# Nanobody substitutions against a TonB C-terminal domain-containing protein

The target was a TonB C-terminal domain-containing protein from Betaproteobacteria.

Target sequence: MSHHTLAVLALLLLGAAAPRAQANQLELDLVVAKQPRKVVCELGAAALQYPETEPPRLMKGTLNLLVRLQPDGKLGNVRLVGQQGMDAADASLFVPNISAYLAQAKCPPQRFGIDVKLSLNVDGGRK

Starting nanobody, numbered sequentially along the chain: EVQLVESGGGVVQPGGSLRLSCVASRITSPIKYMAWYRQTPGNQRDWLATIILKGFIVYADSVKGRFTVSRDNAKNTVYLQMNSLRPEDTALYYCRDQARDYWGQGTLVTVSS

Co-folded model of the target and the binder:
């Protein structure tokens, strides 16, 4: 069983690729002109990477983030502004991983850059 | 087991600067997350900053803009540059391998009034 055989089968998967893109979305709560709004962004297929500890340490809870939604629909400038369920040191380990995770996002374009509050629940507990 | 030794602590006047060093030895693999903490008597250790293996740095709000972390991989050393020091920065300063949970013994910084 060769990789060429798997590549031929992967060509058949191209016919079903569209449903995978629809399953991975991120909803943002915005305030625009003093009005609350929700915006839905498309994410890529890559999952959020969990910080690596030795031995693996339970890092479970809520991360409160401030993120810049840029006019072109990209997300950046991820800042940790609070956390529940873990201490600030452990929460901080998520920041580069969350930045990479959100860099996949394609949001609707905006007239201006907007700071957005985002709450992310993490459940990377080892069992 | 990883061994961490802090140095560079001392007495400094308010507004002054001080550079701390954390030397790591007995390393079997690179340190993924090196953190700085400080502790005053009767209190828990306060997290200050973490430098991650690829050079990404996260600072606590309390020290952002005044403290800078850097690393010299050739010397297995992480530094904490402290500027604009205040009496409330007086503490025992620790480094920590945050992935493996190893701590140094600490170095004392005193900002005299």
């Amino acid at each position: 069983m060769s990789h060429h055989t798997l590549a031929v089968l992967a060509l058949l998967l191209l016919g079903a690729a569209a449903p995978r893109a629809q399953a991975n979305q991120l909803e943002l709560d915005l305030v625009v002109a003093k009005q609350p709004r929700k915006v839905v962004c498309e994410l890529g297929a890559a999952a959020l990477q969990y910080p690596e500890t030795e031995p693996p340490r339970l890092m479970k809870g809520t991360l409160n983030l401030l993120v810049r939604l840029q006019p072109d629909g990209k997300l950046g400038n991820v800042r940790l502004v609070g956390q529940q369920g873990m201490d600030a040191a452990d929460a901080s380990l998520f920041v580069p991983n969350i930045s990479a995770y959100l860099a996949q996002a394609k949001c609707p374009p905006q007239r201006f850059g907007i700071d957005v509050k985002l709450s992310l629940n993490v459940d990377g507990g080892r069992k | 087991e990883v061994q961490l030794v802090e140095s560079g602590g001392g007495v400094v006047q308010p507004g002054g600067s001080l550079r701390l060093s954390c030397v790591a030895s007995r390393i079997t693999s690179p340190i993924k997350y090196m953190a700085w903490y400080r502790q005053t008597p009767g209190n828990q250790r306060d997290w200050l900053a973490t430098i991650i293996l690829k050079g990404f740095i996260v600072y606590a709000d309390s020290v952002k803009g005044r403290f800078t972390v850097s690393r010299d991989n050739a010397k297995n050393t992480v530094y904490l540059q402290m500027n604009s020091l205040r009496p409330e920065d007086t503490a025992l300063y620790y480094c920590r391998d945050q992935a493996r949970d190893y701590w140094g013994q600490g170095t004392l910084v005193t900002v005299s009034s």

Every structure and binding outcome reported here came from computation, not from experimental measurement.

## 1. T50->M

The predicted affinity of the T50->M variant came out far behind that of the starting design, which remained the incumbent. In CDR2, T50 had only grazed the target's helical residues S92 and L93. With methionine, the binder could not be placed reliably, perhaps because the longer side chain lacked room.

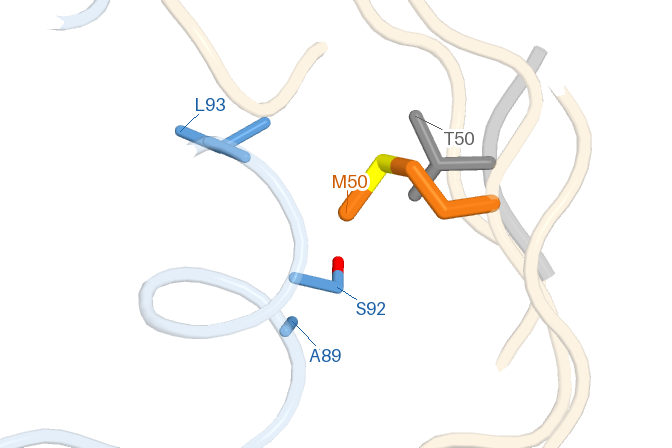
T50->M near target A89, S92 and L93, with the old side chain gray, the new one orange and target residues blue. Each close-up shows one of several predicted models, with close polar atoms joined by dashes; the description keeps to bonds found in a majority of the models.

## 2. A99->S

With A99->S in place, the modelled binder underperformed the incumbent. This CDR3 residue kept its backbone pairing with target E54 and added hydrogen bonds to the E54 backbone and to target R57. Binder K32 lost its salt bridge to E54, but the contacts did not clearly explain the net loss.

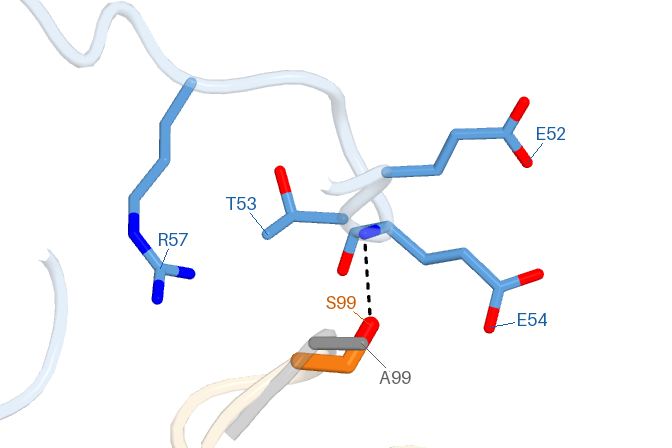
A99->S with target E52, T53, E54 and R57.

## 3. Q98->G

The computed affinity conferred by Q98->G trailed the incumbent's by a wide margin. In CDR3, glutamine had rested against target A89 and L93 and hydrogen-bonded to the A89 backbone. Glycine kept only a backbone hydrogen bond to target R57, and the binder shifted, rearranging its framework and CDR2 contacts. The glutamine side chain probably helped seat it on the helix.

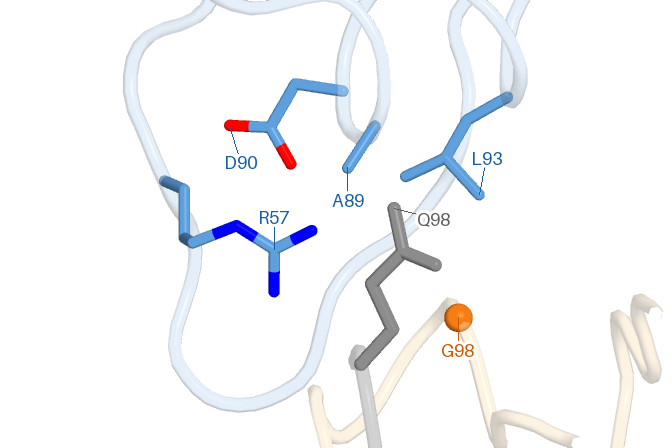
Q98->G with target R57, A89, D90 and L93.

## 4. T50->I

Set against the incumbent, the T50->I variant came out behind in predicted affinity. Isoleucine turned threonine's glancing contact with target L93 into packing, while binder Q98 lost its hydrogen bond to the target A89 backbone. Together with the methionine result, this suggested that the site suited a small polar residue better than a larger hydrophobic one.

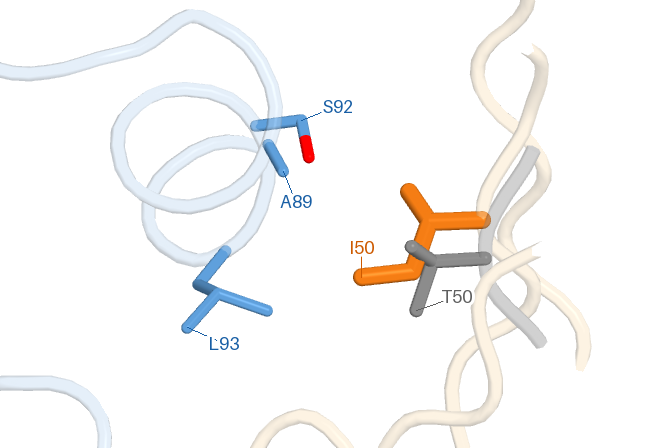
T50->I beside target A89, S92 and L93.

## 5. Y33->E

With Y33->E, the binder was predicted to fall far short of the incumbent. The CDR1 tyrosine had hydrogen-bonded to the backbone of target E52 and leaned on target L93. Glutamate yielded no dependable binding arrangement, plausibly because it removed the ring and put a negative charge near an acidic loop.

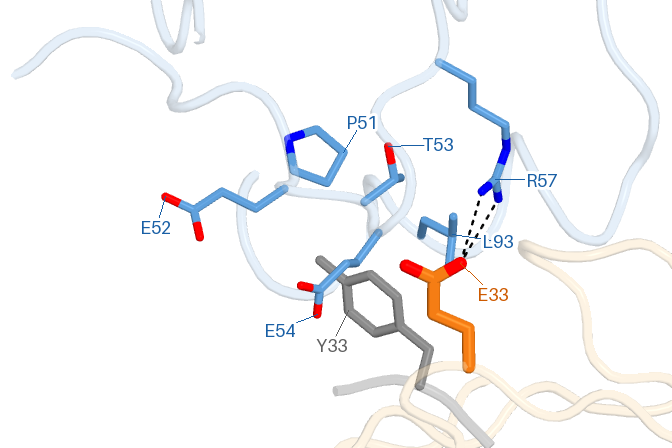
Y33->E with target P51, E52, T53, E54, R57 and L93.

## 6. R100->T

The affinity expected from R100->T trailed the incumbent's. The CDR3 arginine had lain against target E54 and formed a salt bridge with it, whereas the short, neutral threonine hardly reached it. Binder K32 also lost its bridge to E54, so poorer charge pairing was a likely cause.

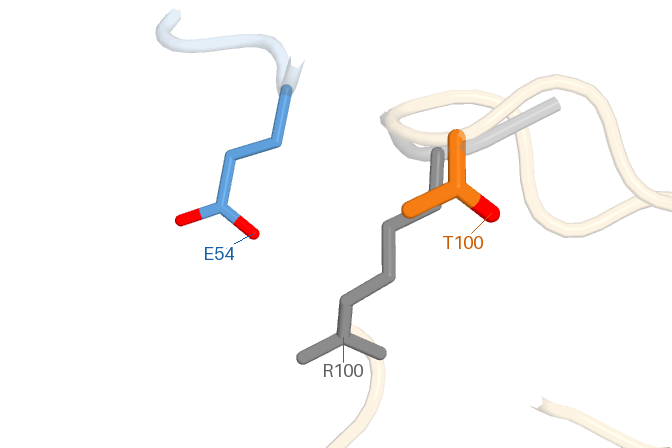
R100->T beside target E54.

## 7. F56->Y

The modelled affinity of the F56->Y variant came out about even with the incumbent's, and phenylalanine stayed. Either ring at this CDR2 position covered V95 and P96 on the target helix, so the added hydroxyl seemed to matter little.

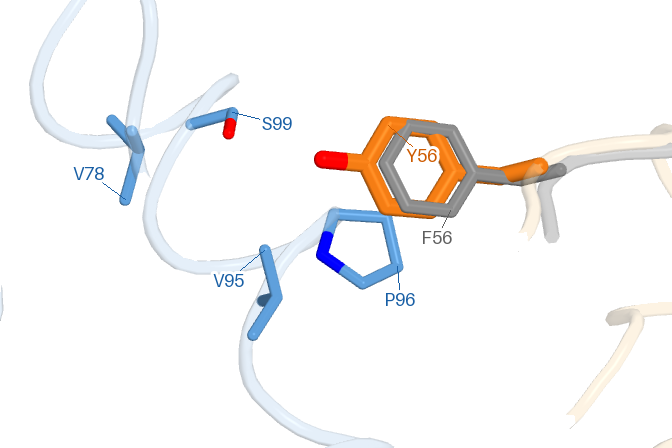
F56->Y with target V78, V95, P96 and S99.

## 8. F56->L

With F56->L in place, the binder was predicted to underperform the incumbent. Leucine kept the contact with target P96 but lost target V95. Spanning both apparently took the breadth of an aromatic ring, which phenylalanine and tyrosine shared.

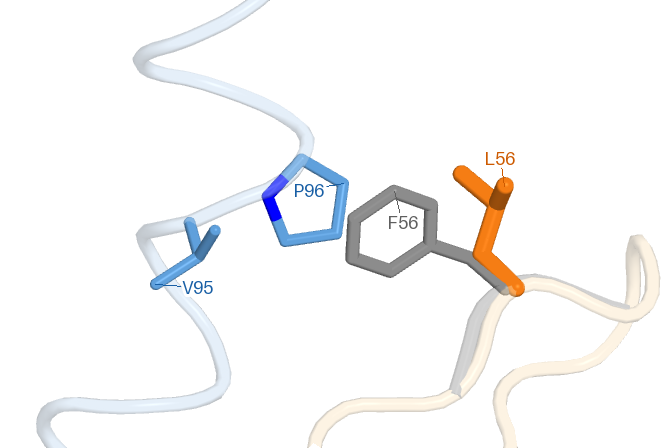
F56->L beside target V95 and P96.

## 9. I52->M

The predicted affinity conferred by I52->M exceeded that of the incumbent, and the substitution was carried forward. In CDR2, isoleucine had rested on target P96, while methionine reached both P96 and L93. Its longer, flexible side chain probably fitted this hydrophobic face of the helix more fully.

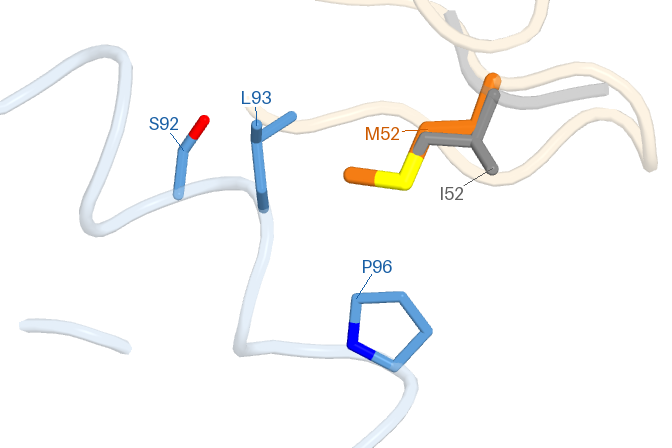
I52->M with target S92, L93 and P96.

## 10. Y33->K

The computed affinity of the Y33->K variant came out far behind that of the new incumbent. Where tyrosine had linked the target's E52 backbone and L93, lysine gave no trustworthy model of the complex. Since both charges had now fared badly, loss of the tyrosine seemed a better explanation than charge repulsion.

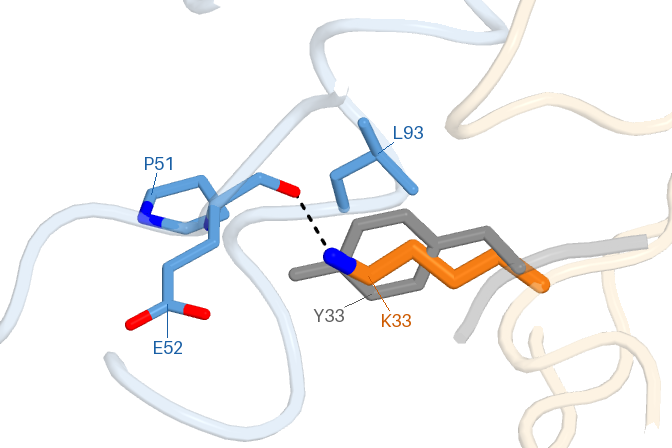
Y33->K near target P51, E52 and L93.

## 11. R100->Y

Carrying R100->Y, the modelled binder underperformed the incumbent. Tyrosine preserved the packing against target E54 but could not replace arginine's salt bridge, and the bridge from binder K32 to E54 disappeared again. As with threonine, the result pointed to a need for positive charge, which bulk did not satisfy.

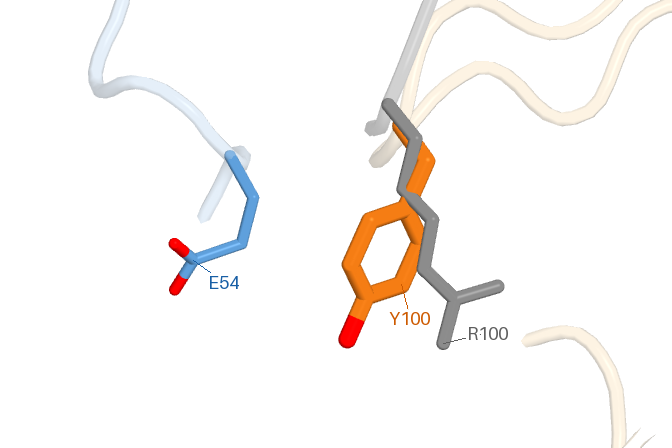
R100->Y beside target E54.

## 12. Y33->N

The affinity predicted for Y33->N lagged far behind the incumbent's. Asparagine still touched target L93 but lost the hydrogen bond to the target E52 backbone, presumably for lack of reach. The salt bridge from binder K32 to E52 and the hydrogen bond from binder Q98 to target R57 also went. New contacts from binder W47, T50 and D61 evidently did not compensate.

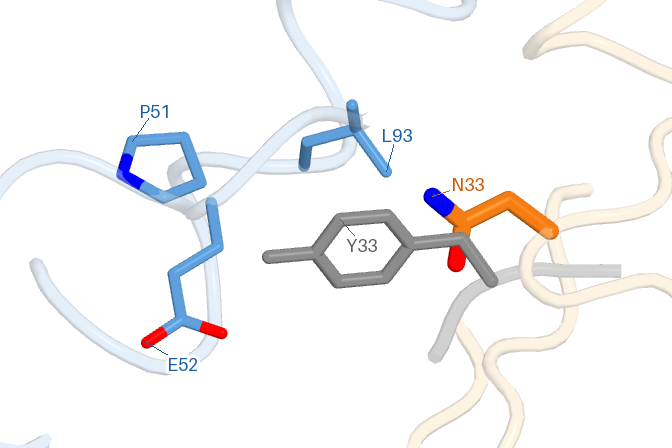
Y33->N near target P51, E52 and L93.

## 13. D101->L

The D101->L variant came out ahead in predicted affinity and became the incumbent, retaining M52. The CDR3 aspartate had made no lasting contact with the target, whereas leucine packed against target R57, and binder R96 no longer sat close to that like charge.

Elsewhere, binder Y33 and Y37 gained packing against target E52 and A89, respectively, and binder T50 hydrogen-bonded to target S92. Binder Q98 lost its hydrogen bond to the A89 backbone, which therefore seemed dispensable. The benefit may have come from both the leucine contact and this wider settling of the interface.

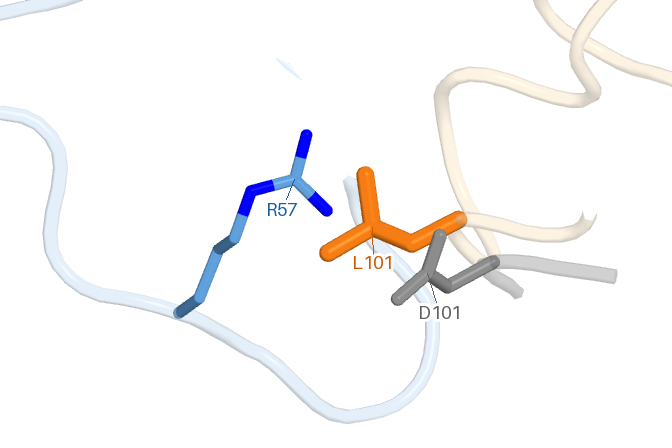
D101->L beside target R57.

## 14. F56->Y

With F56->Y on the updated background, the binder was predicted to roughly match the incumbent, which was kept. Tyrosine again reproduced phenylalanine's contacts with target V95 and P96, consistent with the ring being the useful feature.

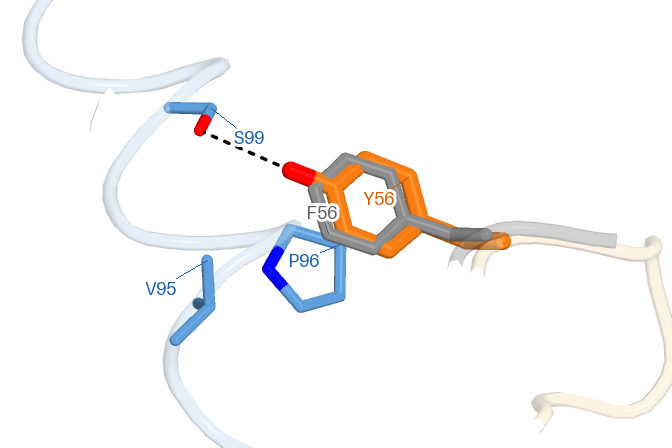
F56->Y with target V95, P96 and S99.

## 15. I57->A

The computed affinity conferred by I57->A about equalled the incumbent's, and isoleucine was retained. Neither residue at this CDR2 position engaged the target consistently, which probably explained why shortening the side chain changed so little.

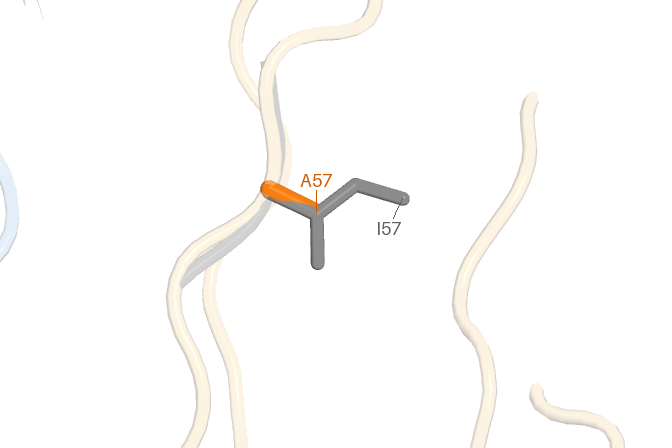
I57->A, with no target residue near enough to draw.

## 16. Y33->K

Set against the incumbent bearing M52 and L101, the Y33->K variant came out behind in predicted affinity and was dropped. Tyrosine had packed against target E52 and L93 and hydrogen-bonded to the E52 backbone. Lysine held no stable contact, and the binder docked differently, again suggesting that tyrosine helped fix its orientation.

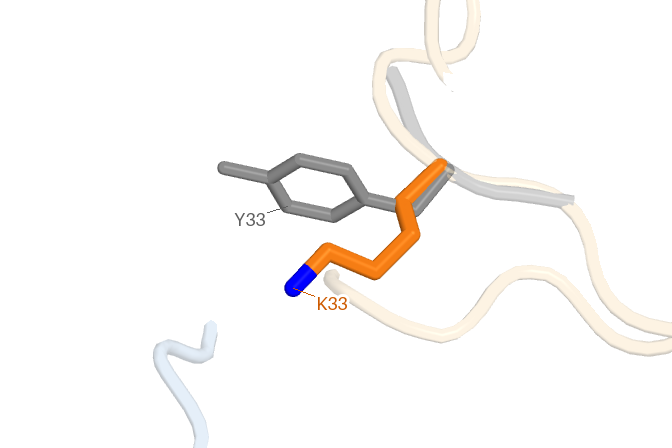
Y33->K, with the old binder overlaid on the new pose and no target residue near enough to draw.

## The final design

The best design combined I52->M/D101->L and was predicted to bind better than the starting nanobody, with a confidently modelled interface.

Final sequence: EVQLVESGGGVVQPGGSLRLSCVASRITSPIKYMAWYRQTPGNQRDWLATIMLKGFIVYADSVKGRFTVSRDNAKNTVYLQMNSLRPEDTALYYCRDQARLYWGQGTLVTVSS

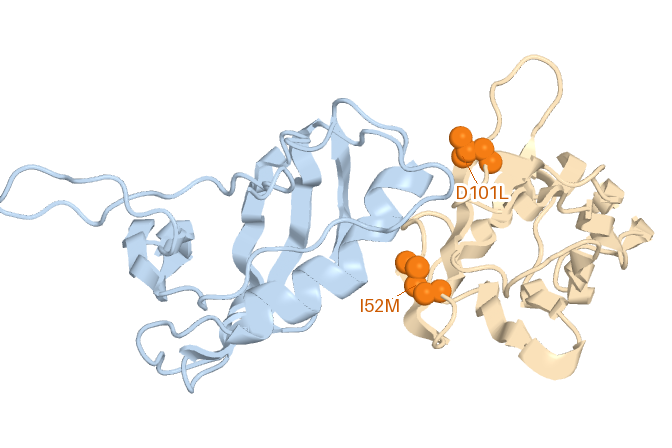
The whole final complex, with the target pale blue, the binder pale orange and the side chains changed by I52->M/D101->L as orange spheres.

## What the target wanted from a binder

Along the target helix from A88 to P96, the predictions favored broad, mostly hydrophobic coverage. On the binder, that meant methionine at 52, an aromatic ring at 56 and glutamine over glycine at 98, with a small polar threonine at 50 facing target S92. Binder Y37, W47 and V58 also lined the helix but were never varied.

At the target loop from E52 to R57, the predictions favored binder Y33 for its ring and its hydrogen bond to the target backbone, R100 for its charge opposite target E54, and L101 for packing against target R57. Binder K32, also unvaried, paired with target E52.

The predictions disfavored larger hydrophobic residues at binder position 50, charged or short polar replacements at 33, leucine at 56, glycine at 98, serine at 99 and neutral residues at 100. Extra contacts alone were a poor guide, since A99->S and T50->I both added local contacts yet lowered predicted affinity.